# Changes to an antibody Fv against an HxlR-type protein

The target was an HTH hxlR-type domain-containing protein from Actinomycetes.

Target sequence: MAAIALTDLPGRPCPIAAALEVVGERWALLVVREITLGATRFTDIVRGTGAPRDRIAARLKTLEAEGIVMRVPRTPHRDEYALTDAGRALRPVLAALLAWGAQHAVASDEAVPPHDHDRTTEESR

Starting Fv, numbered sequentially along each chain: VH: QVQLVQSGAEVKKPGSSVKVSCKASGYTFSNSAISWVRQAPGQGLEWMGRIIPIVGITNYAQKFQGRVTITADKSTSTAYMELSSLRSEDTAVYYCARPIEPFPFPGGMDYWGQGTTVTVSS VL: QSVLTQPPSASGTPGQRVTISCSGSSSLGPGNYVNWYQQLPGTAPKLLIYDNNKRPRGVPDRFSGSKSGTSASLAISGLQSEDEADYYCAAVNHSSKSLVFGGGIKLTVL

The two are predicted to dock like this:
């Protein structure tokens, strides 16, 4: 992972600001989410985020360069995406966003529409 | 005090289905995955699948794909595992389990139900 | 098919340090993490180690884990009679998005 000197940051020198230089762009943390959920290929990540392909490609390049994501050769012809130790250290951040979003950003009693394969008994009426 | 309390033992005939419940308490149910793991007599642990209740995402082990359905009822904080087309080799103790980290990575499961024995016999 | 291989049994004497192994080239390669479970007879499994070397709260520090290459180890120092149990390693198969358990190893305390 590349380190950011706090004195190089605009405004208040702060580790939160340094973190946002790495993961603060749109889609960056959602890419980490999809890999955490088991996505291993570019097309899986695009599908899971719903983001434009060029944005996901750019986010993956940045996250790889910053040491958050790595490619793992599974066959001679196919790499899979995985989180580094630094990338896995973002999971508590995702958990906090999930808890906050569930309480403050999503309407009460609304079910997220099921993915292609499942529905829950808690679907709204 | 996180608790996972499962439904009682069941005796089933081959070809039928079983639905095991797992009632959670002591945490925000919807924010964490629930996995199902079984263990046949004298055998090892076998992961069946999981659900992430807040988003309804499920993942199933390939061996059980097409026979297992995992669901959740957020209003009662209860997960369910239904296994259909039962065979004698499905005789096992069935566990629900929750991962140690709140976000849904299928890995270190820190909290386990007490287990539900399902016996499949003619 | 992702396979985690464990020897079927191990033994030790009280006070000894015992190391239990787990291997799997596809399941324990780069980017994969191992968890360890203890199972006493007639009980549900208990998480001992997660993410290769982290202990949940309440697990004594005489249990430790490590991972190198495609192999992982659980070490138990100061062996006690209550450590007699089955021990399972587990890892995520990223391609199938599923968890895989090793076959388990029976530890006998002599």
């Amino acid at each position: 992972m590349a380190a950011i000197a706090l004195t190089d940051l605009p405004g208040r020198p702060c580790p939160i600001a340094a973190a946002l230089e790495v993961v603060g762009e749109r889609w960056a943390l959602l890419v980490v989410r999809e890999i955490t959920l088991g996505a291993t290929r570019f097309t899986d990540i695009v599908r899971g985020t719903g983001a434009p392909r060029d944005r996901i490609a750019a986010r993956l390049k940045t996250l790889e360069a910053e040491g958050i994501v790595m490619r793992v050769p599974r066959t001679p012809h196919r790499d899979e995406y995985a989180l580094t130790d630094a990338g896995r250290a973002l999971r508590p951040v995702l958990a906090a966003l999930l808890a906050w979003g569930a309480q403050h950003a999503v309407a009460s009693d609304e079910a997220v529409p099921p993915h292609d394969h499942d529905r829950t008994t808690e679907e709204s009426r | 005090q996180v608790q996972l309390v499962q439904s009682g033992a069941e005796v089933k005939k081959p070809g039928s289905s079983v639905k095991v419940s797992c009632k959670a308490s002591g945490y925000t149910f919807s924010n964490s995955a629930i996995s199902w793991v079984r263990q046949a007599p004298g055998q090892g642990l076998e992961w069946m699948g999981r659900i992430i209740p807040i988003v309804g995402i499920t993942n199933y082990a390939q061996k059980f794909q097409g026979r297992v359905t995992i669901t959740a009822d957020k209003s009662t904080s209860t997960a369910y595992m239904e296994l259909s087309s039962l065979r004698s080799e499905d005789t096992a103790v069935y566990y629900c389990a929750r991962p140690i980290e709140p976000f849904p990575f299928p890995g270190g499961m820190d909290y386990w139900g007490q287990g539900t024995t399902v016996t499949v016999s003619s | 098919q992702s396979v985690l291989t464990q020897p079927p049994s191990a033994s030790g004497t009280p006070g000894q340090r015992v190391t239990i192994s787990c291997s799997g080239s596809s399941s324990l390669g780069p980017g994969n993490y191992v968890n360890w479970y203890q199972q006493l007879p007639g009980t549900a499994p208990k998480l001992l180690i997660y993410d290769n070397n982290k202990r949940p709260r309440g697990v004594p520090d005489r249990f430790s884990g490590s991972k190198s290459g495609t192999s992982a180890s659980l070490a138990i120092s100061g062996l006690q009679s209550e450590d007699e149990a089955d021990y399972y390693c587990a890892a995520v198969n990223h391609s199938s998005k599923s968890l895989v358990f090793g076959g388990g190893i029976k530890l006998t305390v002599l």

All structures and binding outcomes here were computed rather than measured.

## Candidate 1: heavy N31L

Heavy N31, in CDR-H1, rested against target L98 and was changed to leucine. The modelled interaction stayed about the same, and the starting design remained the parent. In a shifted pose, the leucine touched both target L98 and A99. A hydrophobic side chain seemed acceptable beside this helix, but the wider contact brought no clear benefit.

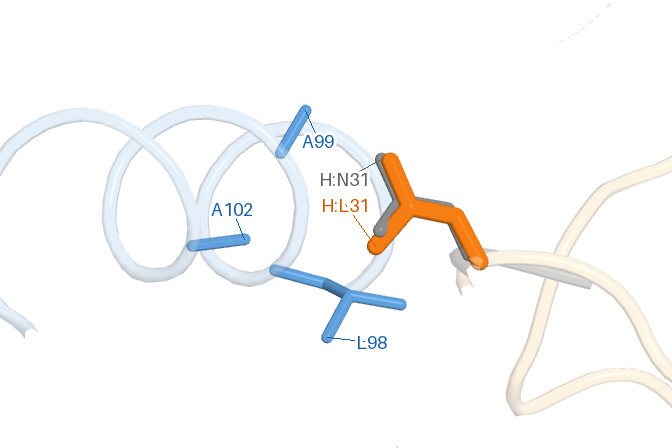
Heavy N31L, with the old side chain in gray, the new one in orange, and target L98, A99 and A102 in blue. These views use one predicted model apiece and draw its polar contacts as dashes; the text goes by what most predictions agree on, which may be fewer bonds.

## Candidate 2: light K97Q

Glutamine replaced light K97, a CDR-L3 residue lying against target G38. This weakened the modelled interaction, and the change was dropped. The complex could not be placed reliably, so the glutamine's contacts were unknown. Lysine's charge or reach may have mattered, though the glycine contact alone did not explain the loss.

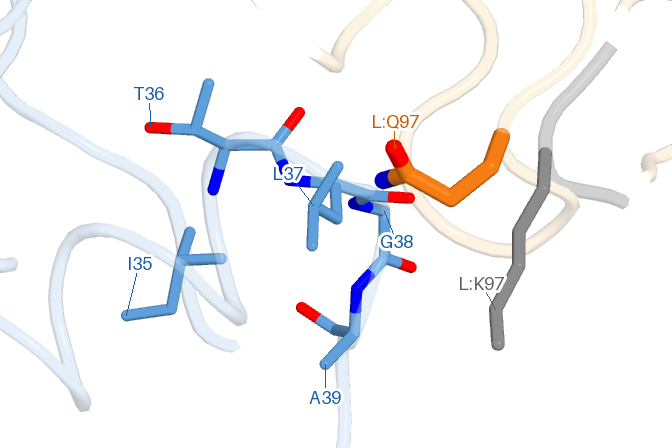
Light K97Q laid onto the parent's pose, beside target I35 through A39.

## Candidate 3: light Y33K and K97H

Light Y33, in CDR-L1, hydrogen-bonded to target D85 and leaned on target R88. It became lysine, while light K97, beside target G38, became histidine. The modelled interaction got weaker, and neither change was kept. No dependable pose emerged. A lysine near target R88 might have been repelled, but the two changes could not be judged separately.

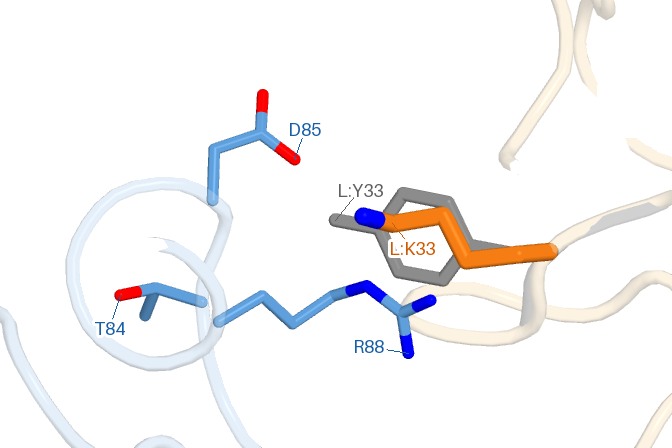
Light Y33K laid onto the parent's pose, with target T84, D85 and R88.

## Candidate 4: light Y33R

The same tyrosine, in contact with target D85 and R88, was changed on its own to arginine. The result was a weaker modelled interaction, so the parent stood. The pose was too uncertain to read. Although arginine could in principle pair with target D85, nearby target R88 and R91 probably made this a poor place for a positive charge.

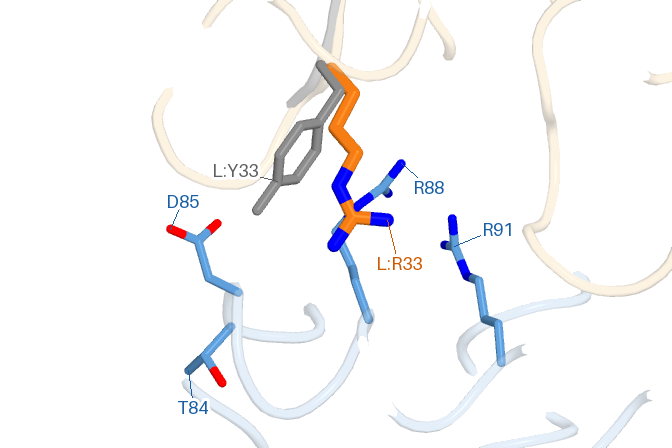
Light Y33R laid onto the parent's pose, near target D85, R88 and R91.

## Candidate 5: heavy F103Y

Heavy F103, in CDR-H3, nestled among target T36, L37, L94, A95 and L98. Changing it to tyrosine added a hydroxyl to the ring. There was little difference in the modelled interaction, and phenylalanine was retained. The pose moved, leaving the tyrosine against only target L98. The hydroxyl may have fitted this largely nonpolar patch poorly, but the contacts did not explain why the outcome held steady.

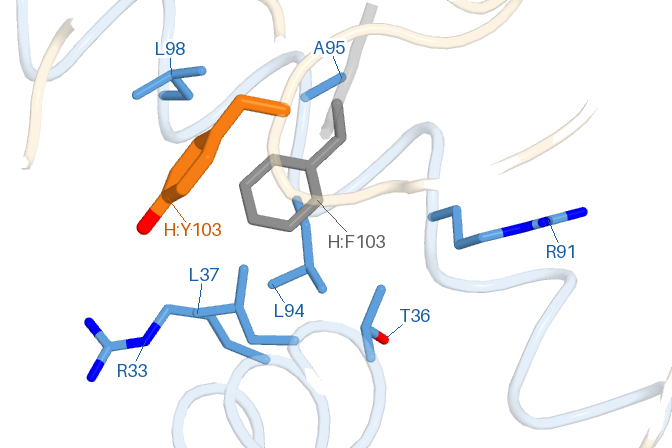
Heavy F103Y with target R33, T36, L37, R91, L94, A95 and L98.

## Candidate 6: heavy R50L and G56P

In CDR-H2, heavy R50, which only grazed target L37, became leucine, and heavy G56, which had no consistent target contact, became proline. Together they made the modelled interaction weaker and were discarded. No trustworthy pose was obtained. Proline may have strained a turn that needed glycine's flexibility, or the loss of arginine may have disturbed the loop's surroundings.

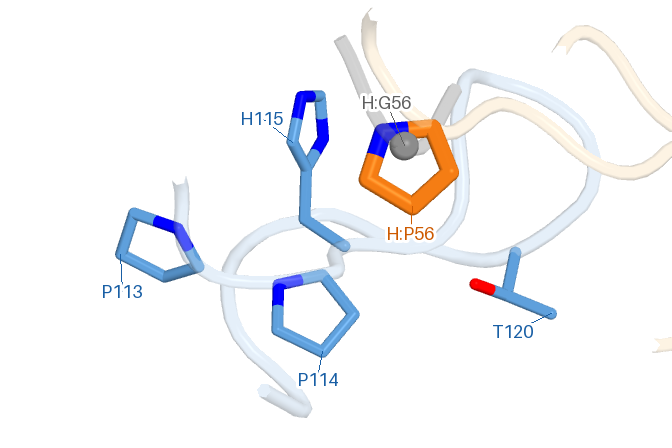
Heavy G56P with target P113, P114, H115 and T120.

## Candidate 7: light N32Q

Light N32, in CDR-L1, brushed target R74. Glutamine kept its amide group but extended the side chain by a carbon. The modelled interaction weakened, and asparagine stayed. With the binder's placement uncertain, the cause was unclear, although the shorter side chain may have better suited the loop's shape.

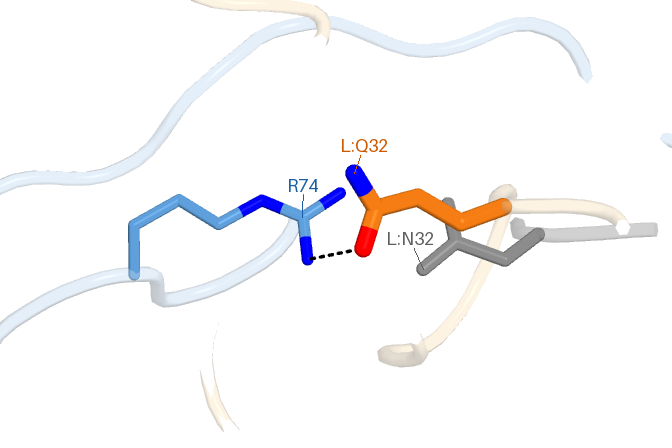
Light N32Q with target R74.

## Candidate 8: heavy I57L and P104R

Heavy I57, in CDR-H2, lightly touched target L37, while heavy P104, in CDR-H3, sat against the same residue. They became leucine and arginine, respectively. This pair gave a weaker modelled interaction and was set aside. New contacts could not be assigned with confidence. An arginine near target R88 and R91 could have caused repulsion, but the leucine might also have contributed.

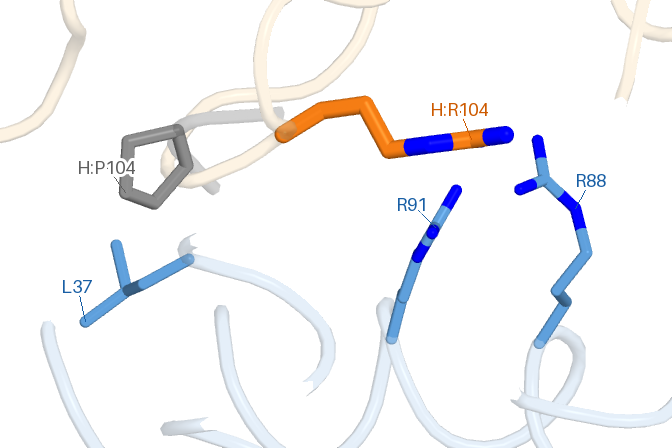
Heavy P104R laid onto the parent's pose, with target L37, R88 and R91.

## Candidate 9: heavy I54L and T58N

Within CDR-H2, leucine replaced heavy I54, which lay against target L98, and asparagine replaced heavy T58, which had no lasting target contact. The modelled interaction was essentially unchanged, and the parent was kept. Despite a shift in pose, the leucine still met target L98 and the asparagine found no steady partner. Either hydrophobic isomer appeared able to serve at heavy position 54.

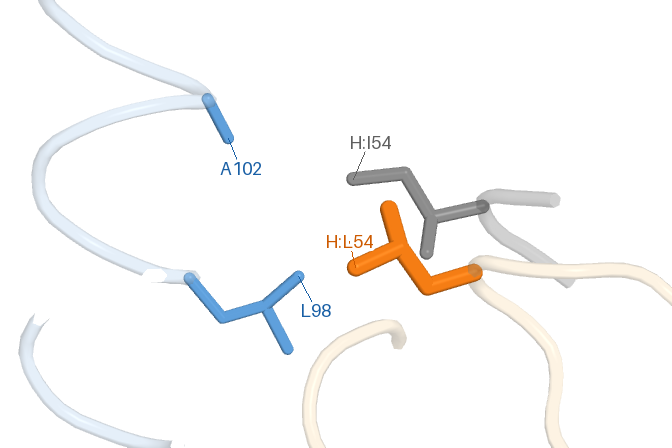
Heavy I54L with target L98 and A102.

## Candidate 10: heavy P104S and light Y33E

Heavy P104, resting on target L37, became serine. Light Y33, hydrogen-bonded to target D85 and lying against target R88, became glutamate. The modelled interaction got stronger, and this candidate became the parent.

In the shifted pose, light E33 formed a salt bridge with target R91, while heavy S104 only skimmed target T36 and R91. Heavy E101, already a salt-bridge partner of target R91, gained close packing against it, and heavy F105 lost its packing against target T36. A negative charge plausibly suited this arginine-rich surface, consistent with the losses when light position 33 held lysine or arginine. Serine may also have relaxed CDR-H3, however, and neither change was tested alone.

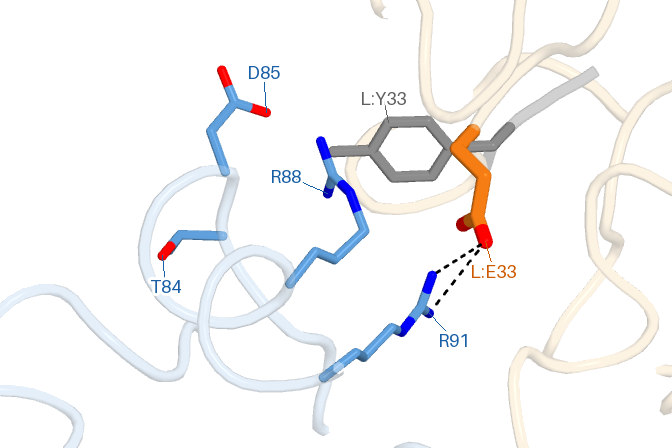
Light Y33E with target T84, D85, R88 and R91.

## Candidate 11: heavy V55P

Heavy V55, a CDR-H2 residue without a steady target contact, was changed to proline. The modelled interaction became much weaker, and the change was rejected. No reliable pose was found. Because valine had little direct contact to lose, the likely cause lay in the backbone: proline restricts its angles and removes its amide hydrogen, which could have distorted the loop.

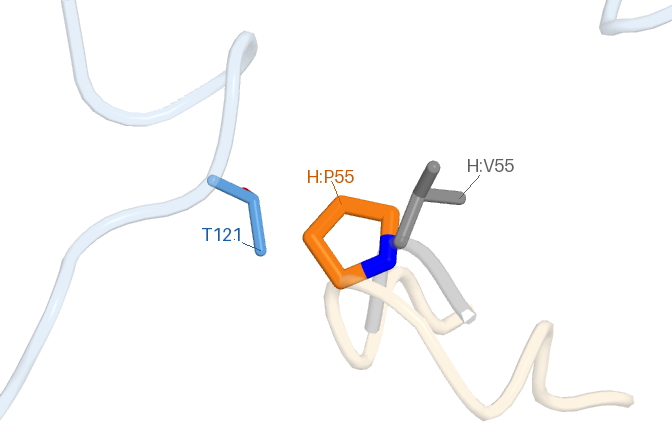
Heavy V55P laid onto the parent's pose, with target T121.

## Candidate 12: light H94Q

Light H94, in CDR-L3, made only glancing contact with target G38, T40 and R91. Replacing it with glutamine strengthened the modelled interaction, and the change was carried forward.

The glutamine settled against target R74 as the pose shifted. Heavy R50 gained a hydrogen bond to the backbone of target L37, and light K97 gained a salt bridge with target E80. Meanwhile, light P30 left target V72, and light S95 lost its hydrogen bond to target E80. The flexible, polar glutamine may have let the whole Fv sit better, so the benefit was not necessarily local.

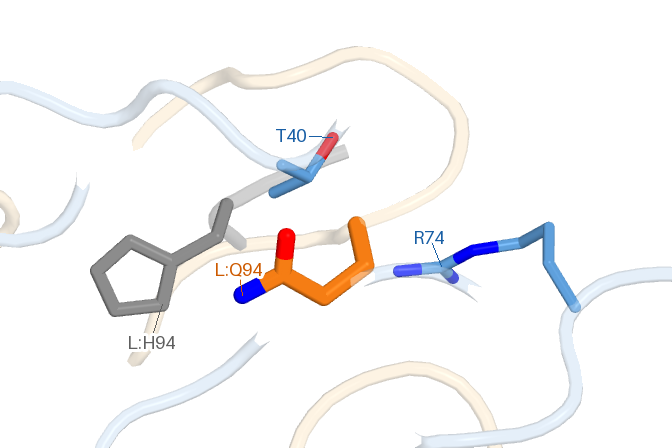
Light H94Q with target T40 and R74, the old binder laid onto the new pose.

## Candidate 13: heavy V55L

Heavy V55, still without a steady partner on the target, was changed to leucine. A stronger modelled interaction followed, making this the new parent. The leucine lay against target L37. Its extra length probably reached a hydrophobic surface that valine could not, without the backbone restriction imposed by proline.

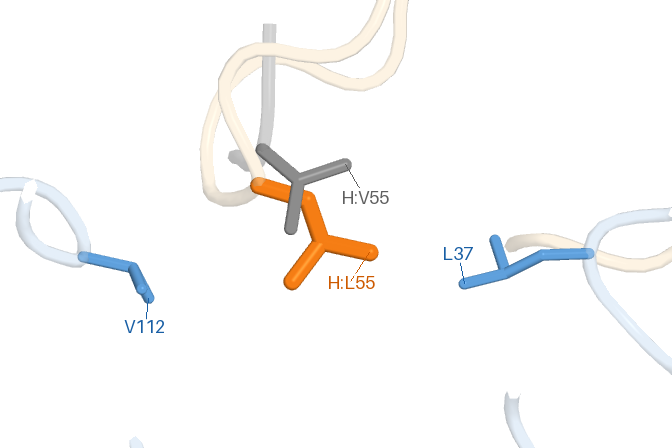
Heavy V55L with target L37 and V112.

## Candidate 14: heavy I57V and light K97F

In this parent, heavy I57 rested on target L37 and light K97 hydrogen-bonded to target T40. They became valine and phenylalanine, respectively. The modelled interaction came out weaker, and both changes were dropped. The valine no longer leaned on target L37 and only grazed target D118, while the phenylalanine lay against target G38 without the hydrogen bond. Either lost contact, or both, could have been responsible.

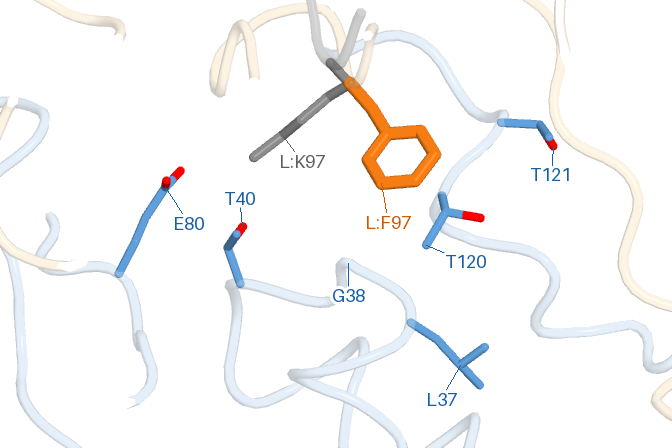
Light K97F with target L37, G38, T40 and E80.

## Candidate 15: heavy I54S

Heavy I54, in contact with target L98, was changed to serine. This left the modelled interaction weaker, so isoleucine was retained. The serine made only faint contact with target L98 and V112. Since leucine had been tolerated here, the position probably needed hydrophobic bulk that a small polar residue could not supply.

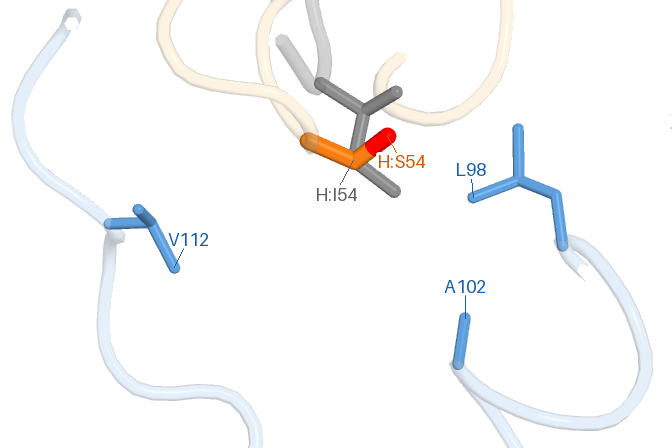
Heavy I54S with target L98, A102 and V112.

## The final design and the target's preferences

Candidate 13 was the best overall, carrying heavy V55L and P104S with light Y33E and H94Q. Its modelled interaction was far stronger than the starting design's, and its interface was predicted with confidence.

Final Fv: VH: QVQLVQSGAEVKKPGSSVKVSCKASGYTFSNSAISWVRQAPGQGLEWMGRIIPILGITNYAQKFQGRVTITADKSTSTAYMELSSLRSEDTAVYYCARPIEPFSFPGGMDYWGQGTTVTVSS VL: QSVLTQPPSASGTPGQRVTISCSGSSSLGPGNEVNWYQQLPGTAPKLLIYDNNKRPRGVPDRFSGSKSGTSASLAISGLQSEDEADYYCAAVNQSSKSLVFGGGIKLTVL

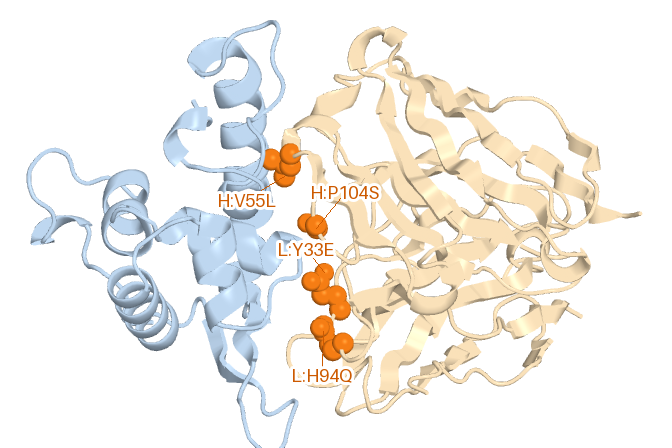
The final complex, with the target in pale blue, the binder in pale orange and side chains that differ from the start as orange spheres.

The predictions favored hydrophobic coverage of target L37 and L98. Heavy F103 spanned both, heavy L55 and I57 met target L37, and heavy I54 covered target L98, with heavy P102 nearby on target A95. Against the target's helical arginines, they favored acidic partners: heavy E101 and light E33 for R91, and light D51 for R88.

Polar contacts completed the predicted interface. Light N32 and Q94 met target R74, and light K97 hydrogen-bonded to target T40. Heavy R50 and the backbone of heavy F105 hydrogen-bonded to the target backbone at L37 and T36, respectively.

The predictions argued against a positive charge at light 33, a small polar residue at heavy 54, proline at heavy 55, lengthening light N32 and replacing light K97. Proline at heavy 56 and arginine at heavy 104 also looked unfavorable, though each appeared only alongside another change.